Substitutions in a minibinder against a Flavobacteriaceae lipocalin

The target was a lipocalin family protein from Flavobacteriaceae, possibly a single domain of it. Its site combined beta strands and loops bearing aromatic, aliphatic and charged side chains.

Target sequence: MKYYRIILLSFIVIFSSCSNKTENEESNSNLIGNWRFVSETYDGEVLESSECEGEQRISFKNDSTYISTWRPGIPNPPETPPCELEQFSGLFNNNEMKISFFLENDTDFTNPTQTVTILTLSESSLIYQTTRRRSFEDDESTISILTWTKIE

Starting minibinder, 84 residues: MKKPNLDSEKYSREEVERFLEKYSNAAAAVRALLEKKAAAGEITPEEVEDYAIEAGLAWLEKYGPDPRTDAPPIGQFMAKYLGL

Structure prediction before any mutation:
């Protein structure tokens, strides 16, 4: 009856199981609501934000519809109000740690226009990763990380 | 649907095609809706690509050549432009 060190290692597995079950309990439930843009990191660099970025929104509804408002994609959009935000809508779903966006008439959820990877989803924070190009002329896209905070 | 209008002072068809290839998921989603219209006899199968190009052209003429954001979901814009 020597060498009880092996028995100590077996107890760690129990704690790992307990901690794994509570991290993202109801991610779809937490996603529902209104989100305000906070920041974007593009290729590891935090992009400069204006007052009008702070007015950007995404609303996820429990009927699987979303509405988003964004600064205009034009080269020199307003930096301060009036921001001239543009509104888009469609369908979404949330499976595991991904949000997929669909055209409004894709009621079978067959052809996502974009899928993003959730990095953080809590009652107050949504952080997701996607890829995008910096400009029309770029042939390669890179990682873009968007941070949102929940508003009611 | 009206006949596709592909006239542009700024962008060639080839430039719009390369742009849509860079956004292939969004473009495919729009084409899928256009293919449903073609199957219903509302447009011809040959017009599906021309409508997708027209909608991509409209996006580029409004926002190009340096779209500021990852955000405007080009597919949603194109579908709205086409009345889909």
């Amino acid at each position: 009856m020597k060498y009880y060190r092996i028995i100590l290692l077996s107890f760690i597995v129990i704690f790992s199981s307990c901690s794994n079950k509570t991290e993202n309990e109801e991610s779809n439930s937490n996603l529902i609501g209104n989100w305000r843009f906070v920041s974007e990191t593009y290729d590891g660099e935090v992009l400069e934000s204006s007052e009008c970025e702070g007015e950007q929104r995404i609303s996820f509804k429990n009927d699987s519809t979303y509405i988003s408002t964004w600064r205009p994609g034009i080269p020199n959009p307003p930096e301060t109000p009036p921001c001239e935000l543009e509104q888009f809508s469609g369908l979404f779903n949330n499976n595991e740690m991904k949000i997929s966006f669909f055209l409004e008439n894709d009621t079978d959820f067959t052809n996502p226009t974009q899928t993003v990877t959730i990095l953080t989803l809590s009652e107050s924070s949504l952080i997701y990763q996607t890829t995008r190009r910096r400009s029309f002329e770029d042939d390669e896209s890179t990682i873009s990380i968007l941070t949102w905070t929940k508003i009611e | 649907m009206k006949k596709p209008n592909l006239d542009s002072e700024k962008y060639s068809r080839e430039e719009v095609e390369r742009f849509l290839e860079k956004y292939s998921n969004a473009a495919a989603a729009v084409r899928a809706l256009l293919e449903k219209k073609a199957a219903a006899g509302e447009i011809t199968p040959e017009e599906v690509e021309d409508y997708a190009i027209e909608a991509g052209l409209a996006w580029l003429e409004k926002y190009g050549p340096d779209p500021r954001t990852d955000a405007p979901p080009i597919g949603q814009f194109m579908a709205k432009y086409l009345g889909l």

All structures and outcomes described here were computed rather than measured. Each candidate was made from the baseline, the best design up to that point, and compared with it.

The first candidate carried Ala26Gly in helix 2, where alanine grazed target Thr113. In the predictions, the substitution appeared to compromise binding. Glycine kept the same marginal contact, so the cost may have come from its weaker tendency to form a helix.

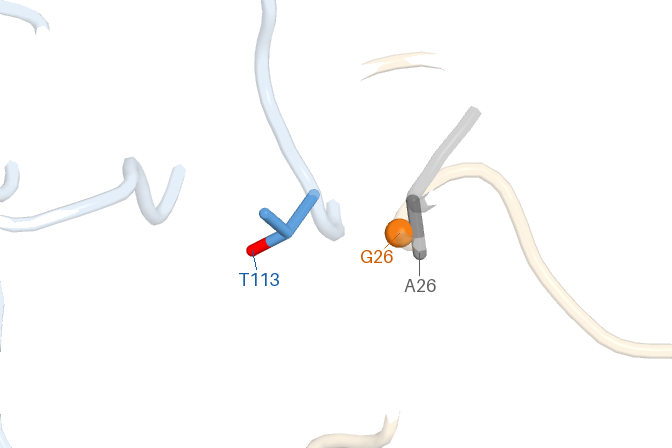
Ala26Gly beside target Thr113, with the old side chain in gray, the new one in orange and target residues in blue. Only one of the repeated predictions is pictured each time, with dashes for its possible hydrogen bonds; only those that persist from model to model count as bonds in the text.

Phe77Tyr added a hydroxyl to a helix 4 ring that rested against target Phe88. It was predicted to make the design bind worse. Tyrosine still met Phe88, and the contacts did not explain the loss.

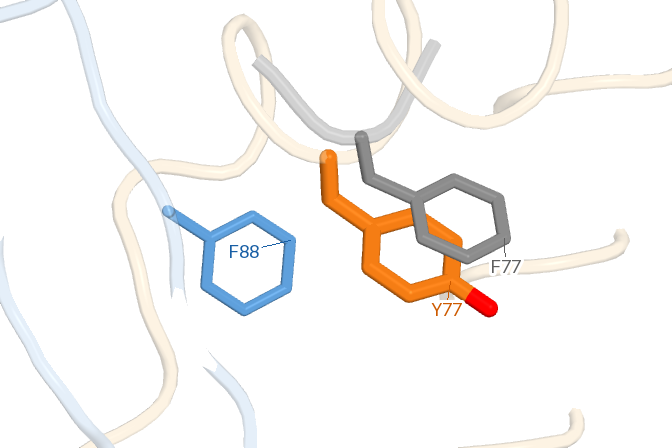
Phe77Tyr beside target Phe88.

Phe19Pro replaced a helix 1 ring that lay against target Phe136. The modelled variant looked like neither a better nor a worse binder than the baseline and was not kept. Proline also touched Phe136, suggesting that this contact did not require an aromatic ring.

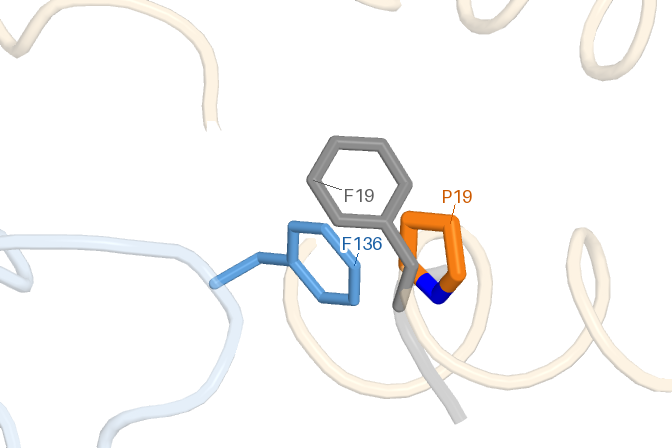
Phe19Pro beside target Phe136.

Arg68Lys altered the loop between helices 3 and 4, where arginine formed a salt bridge with target Glu53, touched target Pro77 and lay near the positive target Arg71. It appeared to improve predicted binding and entered the baseline. Lysine exchanged those neighbours for target Gly73, while binder Lys22, Pro65 and Asp66 gained contacts with target Phe136. Relief of the repulsion and a resettling of the loop may have outweighed the lost salt bridge.

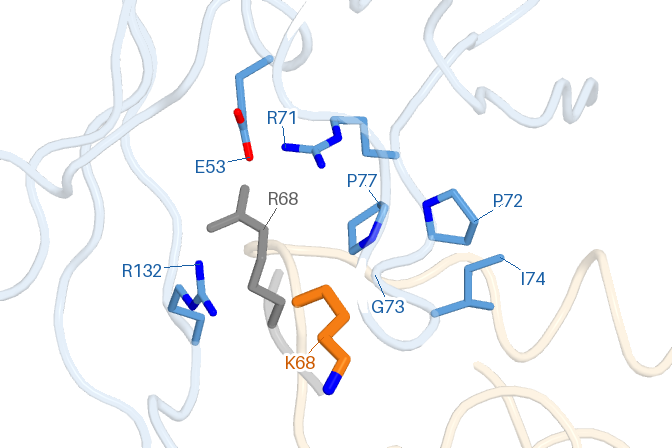
Arg68Lys with target Glu53, Arg71, Gly73 and Pro77.

Tyr63Glu replaced a helix 3 tyrosine that lay against target Pro72, Ile74 and Glu86 and hydrogen-bonded to the last. The calculation indicated impaired binding. Glutamate still touched Pro72 and bonded to the backbone of target Gly73, but it lost Ile74 and set a negative charge beside Glu86. Reduced packing and repulsion were the likely costs.

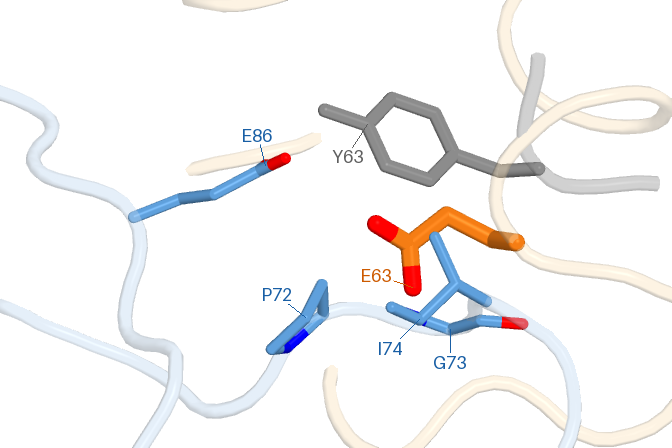
Tyr63Glu with target Pro72, Gly73, Ile74 and Glu86.

The next candidate was Lys22Gln/Ala26Val/Leu84Thr. Binder Lys22 had contacted target Arg133, bonded to the backbone of target Phe136 and Asp138, and paired with target Asp139. Ala26 had grazed target Thr113, and the Leu84 backbone had bonded to target Asn105. As computed, the combination appeared to compromise binding. The binder shifted, Gln22 lost the links to the Phe136 and Asp138 backbone and to Asp139, and Thr84 made no stable contact, although Val26 packed against Thr113. The lost polar contacts plausibly mattered, but no single substitution could be blamed.

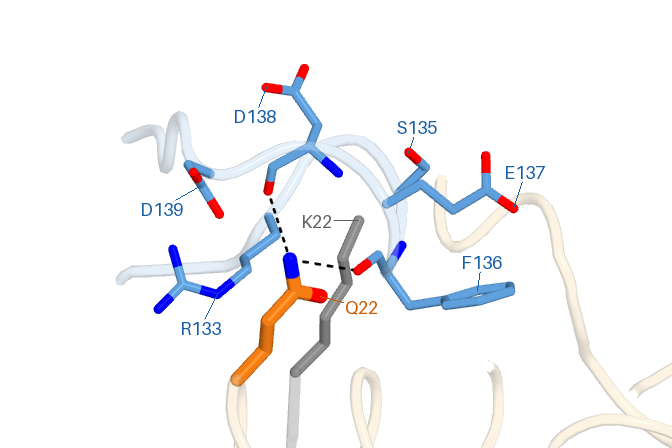
Lys22Gln with target Arg133, Phe136, Asp138 and Asp139.

Thr69Val exchanged a hydroxyl for a methyl group in a loop residue touching target Trp70. The design was predicted to bind far worse. Valine kept that contact, but binder Pro67 no longer packed against target Arg133 and Ser135, nor binder Lys68 against target Gly73. Since the two side chains are similar in size, the hydroxyl may have helped to hold the loop in shape.

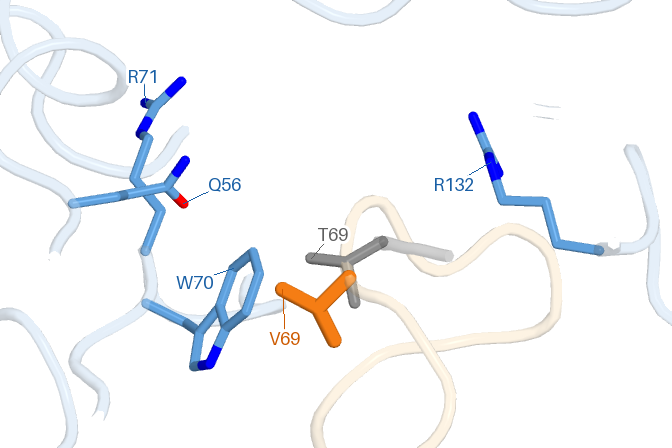
Thr69Val with target Gln56, Trp70, Arg71 and Arg132.

Phe19Lys put a charge in place of the helix 1 ring on target Phe136. In the model, this variant looked like a worse binder than the baseline. Lysine retained the contact and added a salt bridge to target Glu137, while binder Lys22 and Pro65 gave up their packing against Phe136 and other residues took it up. As proline had been tolerated, this rearrangement was a likelier cause than loss of the ring.

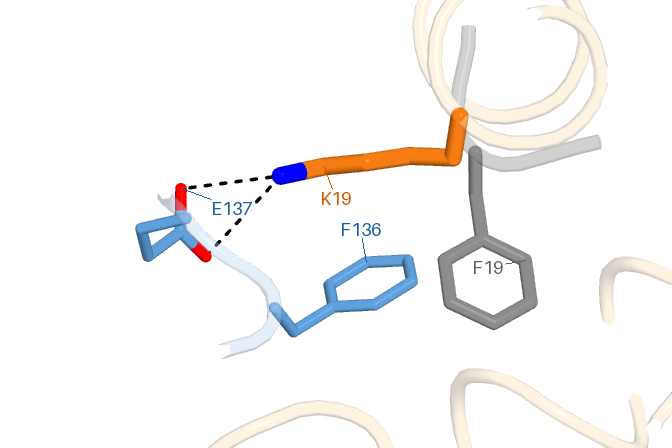
Phe19Lys with target Phe136 and Glu137.

Ala29Glu changed a helix 2 alanine that sat against target Leu103 and Asn111. It appeared to impair predicted binding severely. The binder could no longer be placed reliably, so no new contacts could be assigned. A longer, charged side chain probably did not fit where a methyl group had met leucine.

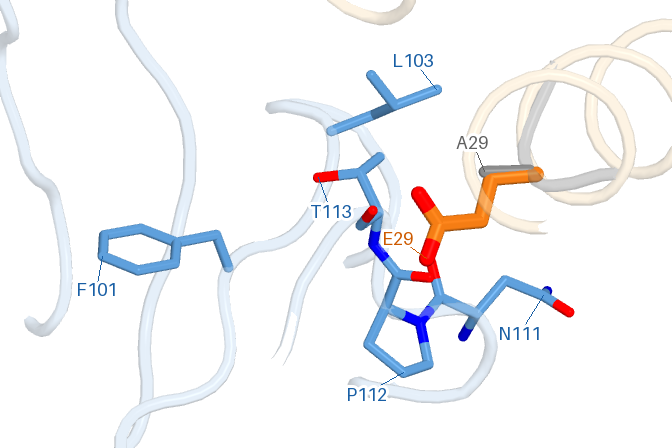
Ala29Glu, laid onto the baseline pose, with target Phe101, Leu103 and Asn111.

Arg18Pro/Val30Arg/Gln76Leu involved three helices. Binder Arg18 and Val30 had only brushed target Phe136 and Leu103, respectively, whereas Gln76 had hydrogen-bonded to target Tyr66 and lain against target Phe88 and Leu103. The prediction was greatly impaired binding, with no dependable arrangement of the complex. A proline within a helix, a bulky new charge or the loss of the glutamine's amide could each have contributed.

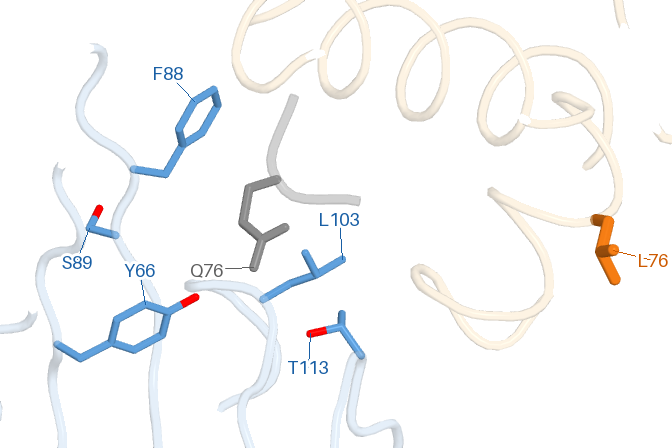
Gln76Leu, laid onto the baseline pose, with target Tyr66, Phe88 and Leu103.

In Ala29Gly/Lys68Gln/Asp70Glu, the alanine had touched target Leu103 and Asn111, and the lysine target Gly73. The aspartate had bonded to target Gln114 and rested against target Thr130, Arg132 and Leu146. In the predictions, the set appeared to compromise binding heavily. Gly29 scarcely reached its partners, Gln68 had no persistent contact, and Glu70 kept only Leu146. Contact thinned at all three positions, and this candidate alone could not apportion the loss.

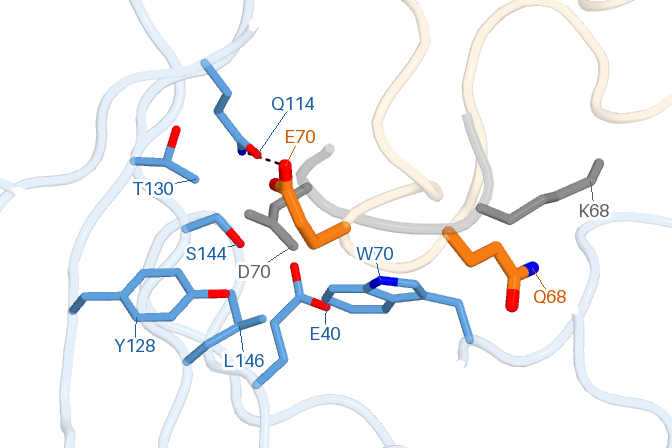
Asp70Glu and Lys68Gln with target Glu40, Trp70, Gln114, Thr130 and Leu146.

Arg18Ile replaced the helix 1 arginine at the fringe of target Phe136. It was predicted to make the design bind worse. Isoleucine was equally peripheral, so its own contacts offered no explanation. Elsewhere, binder Lys68 approached the like-charged target Arg71, and binder Leu84 lost its bond to target Asn105.

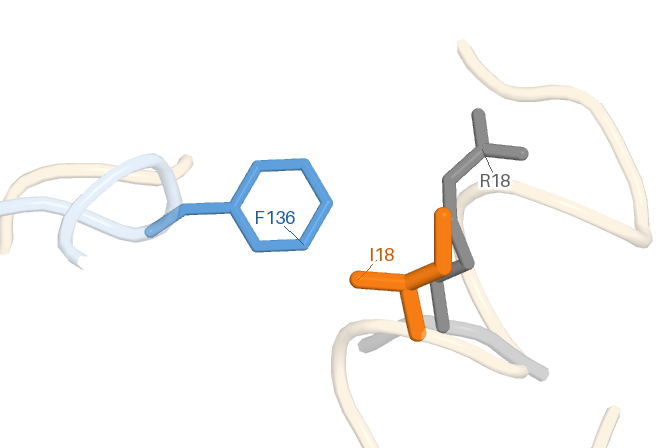
Arg18Ile beside target Phe136.

Asp70Glu was then made alone, lengthening the loop residue that met target Gln114, Thr130, Arg132 and Leu146. The modelled variant looked about as good a binder as the baseline, which was retained. Glutamate kept all these partners except Thr130. The earlier triple substitution had therefore probably suffered from Ala29Gly, Lys68Gln or an effect of the combination.

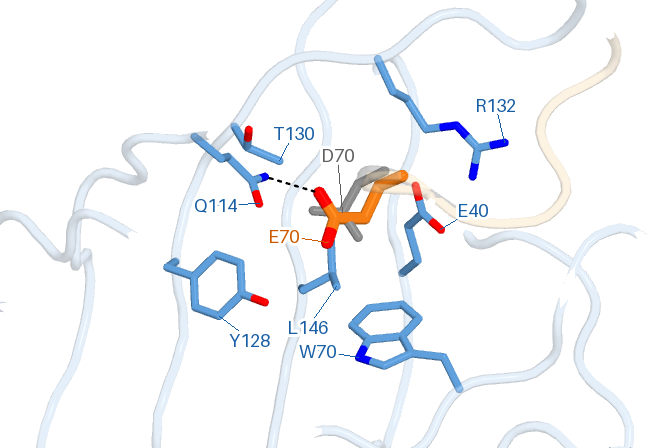
Asp70Glu with target Gln114, Thr130, Arg132 and Leu146.

Lys22Trp/Asn25His/Ala29Met changed the lysine that engaged the target from Arg133 to Asp139, an asparagine on target Thr113, and the alanine on target Leu103 and Asn111. It appeared to impair computed binding greatly, and no trustworthy placement emerged. Three larger side chains may have crowded the interface while removing the lysine's polar bonds, though their effects could not be separated.

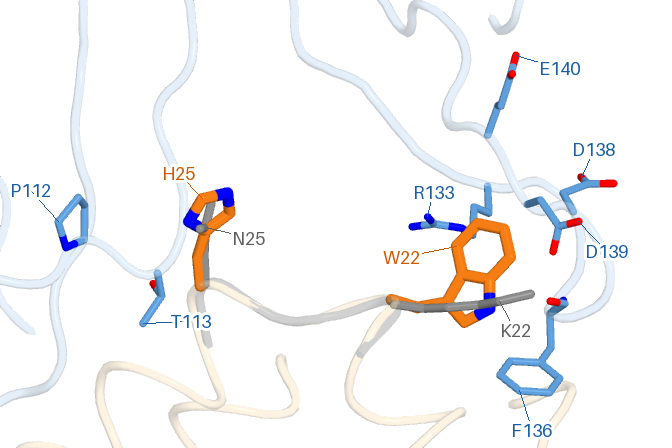
Lys22Trp and Asn25His, laid onto the baseline pose, with target Thr113, Arg133, Phe136 and Asp139.

Pro67Val/Pro72Leu/Pro73Gln replaced prolines in the loop and early in helix 4. Binder Pro67 had contacted target Arg132 through Ser135, binder Pro72 had no regular partner, and binder Pro73 had lain against target Trp70 and Phe88. The calculation indicated improved binding, and all three substitutions joined the baseline.

Val67 touched target Gly73 and formed a backbone-to-backbone hydrogen bond with target Arg134. Leu72 packed against target Phe101 and Gln114 and bonded to the latter through its backbone, while Gln73 kept target Trp70 and bonded to target Arg132. Binder Arg18 gained a salt bridge to target Glu137 and binder Tyr23 settled on target Arg133 and Phe136, although Lys22 lost its bridge to target Asp139. Replacing proline frees a backbone amide for hydrogen bonding and relaxes the chain, which may have allowed a closer fit, but the credit belonged to the set.

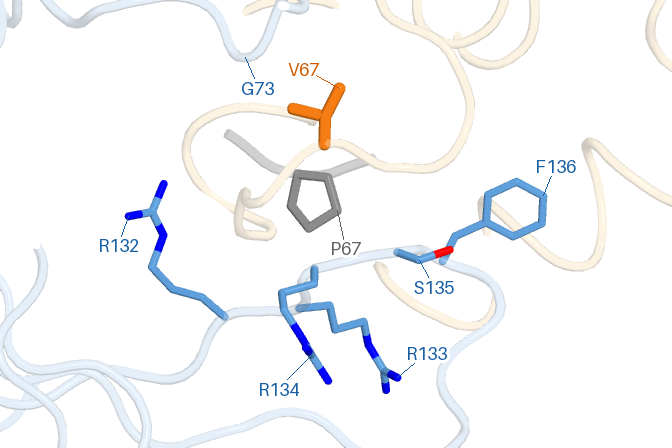
Pro67Val with target Gly73 and Arg132 through Phe136.

In Tyr23Leu/Asp66Glu/Ala71Ser, the tyrosine had rested on target Arg133 and Phe136, the aspartate had bonded to target Ser135, and the alanine backbone had bonded to target Gln114. The design was predicted to bind worse. Leu23 lost stable contact, Glu66 only skimmed target Arg134 and Ser135, and Ser71 bonded instead to the backbone of target Thr113. Binder Val67 also lost its bond to Arg134. A looser hold on this target loop was a plausible joint cause.

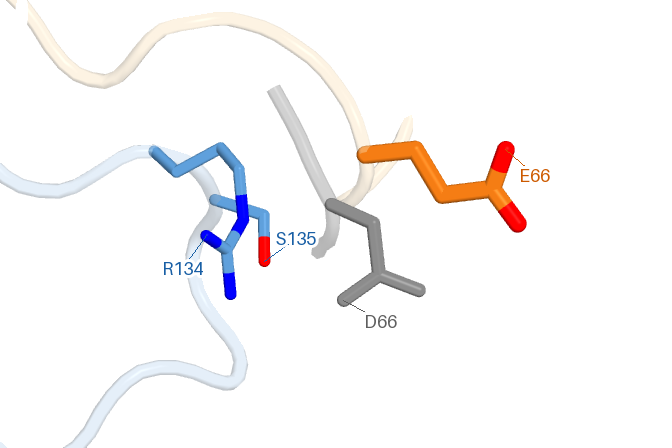
Asp66Glu with target Arg134 and Ser135.

Lys22Asp reversed the charge of the residue that lay against target Arg133 and Phe136 and bonded to the backbone of target Phe136 and Asp138. As modelled, it appeared to compromise binding severely. The binder shifted, Asp22 paired with target Arg132, and binder Arg18, Phe19 and Tyr23 lost contacts with target Glu137, Phe136 and Arg133, respectively. A short carboxylate cannot donate hydrogen bonds as lysine does, which probably dislodged helix 1.

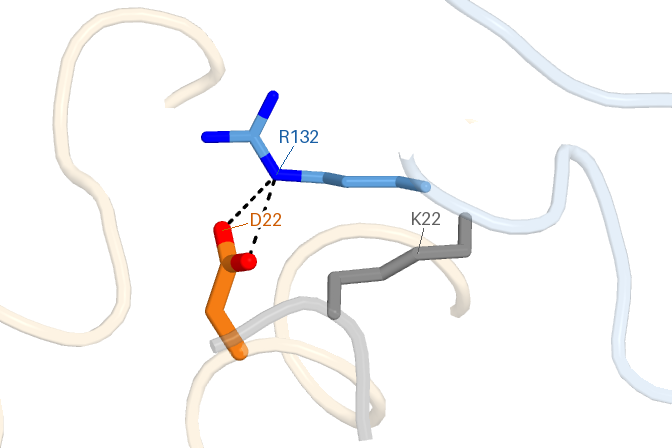
Lys22Asp beside target Arg132, with the old binder laid onto the new pose.

Leu72Ile moved the branch point of the helix 4 side chain on target Phe101 and Gln114. In the prediction, the variant looked like neither a better nor a worse binder and was not adopted. Isoleucine touched both residues without the backbone bond to Gln114, suggesting that either aliphatic shape sufficed.

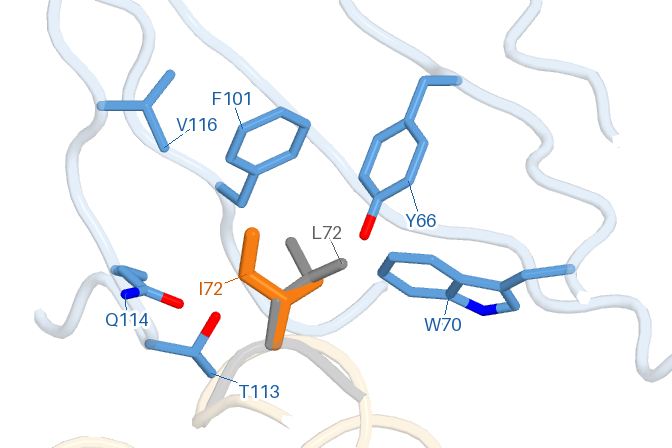
Leu72Ile with target Tyr66, Trp70, Phe101 and Gln114.

The best design overall carried Pro67Val/Arg68Lys/Pro72Leu/Pro73Gln. It was predicted to bind far better than the starting design, and its interface was modelled with confidence.

Final sequence: MKKPNLDSEKYSREEVERFLEKYSNAAAAVRALLEKKAAAGEITPEEVEDYAIEAGLAWLEKYGPDVKTDALQIGQFMAKYLGL

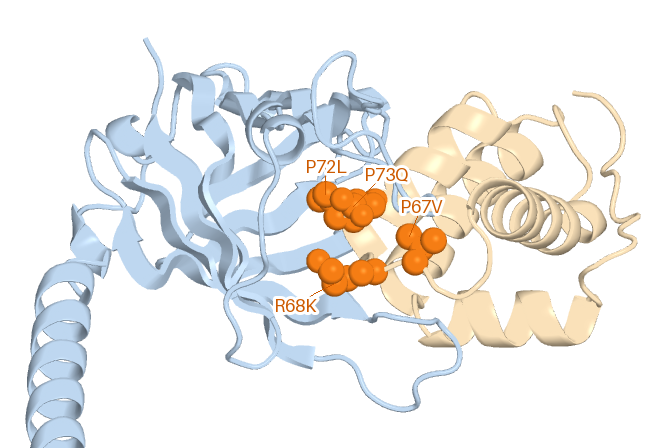
The final complex, with the target in pale blue, the binder in pale orange and the side chains that differ from the start as orange spheres.

Taken together, the predictions favored a binder that held the target segment from Arg132 to Asp138 with both helix 1 and the loop after helix 3. On the binder, this meant a long hydrogen-bond donor, lysine, at position 22, with Arg18 and Tyr23 nearby, lysine over arginine at 68, and threonine over valine at 69. In the final model, Lys68 paired with target Glu40 and lay against target Tyr42. Valine, leucine and glutamine were preferred as a group to prolines at binder positions 67, 72 and 73. Isoleucine served about equally at 72, as had proline at 19 and glutamate at 70 in earlier baselines.

Across the rest of the site, the predictions favored small alanines at binder positions 26 and 29, facing target Thr113 and Leu103, and a tyrosine at 63 that could both pack and bond to target Glu86. Phenylalanine was preferred to tyrosine at 77, and binder Gln76 kept its bond to target Tyr66, although it was never varied alone. The predictions disfavored acidic residues at binder positions 22, 29 and 63, lysine at 19 and glycine at 26, and a new salt bridge did not compensate when the surrounding contacts were disturbed.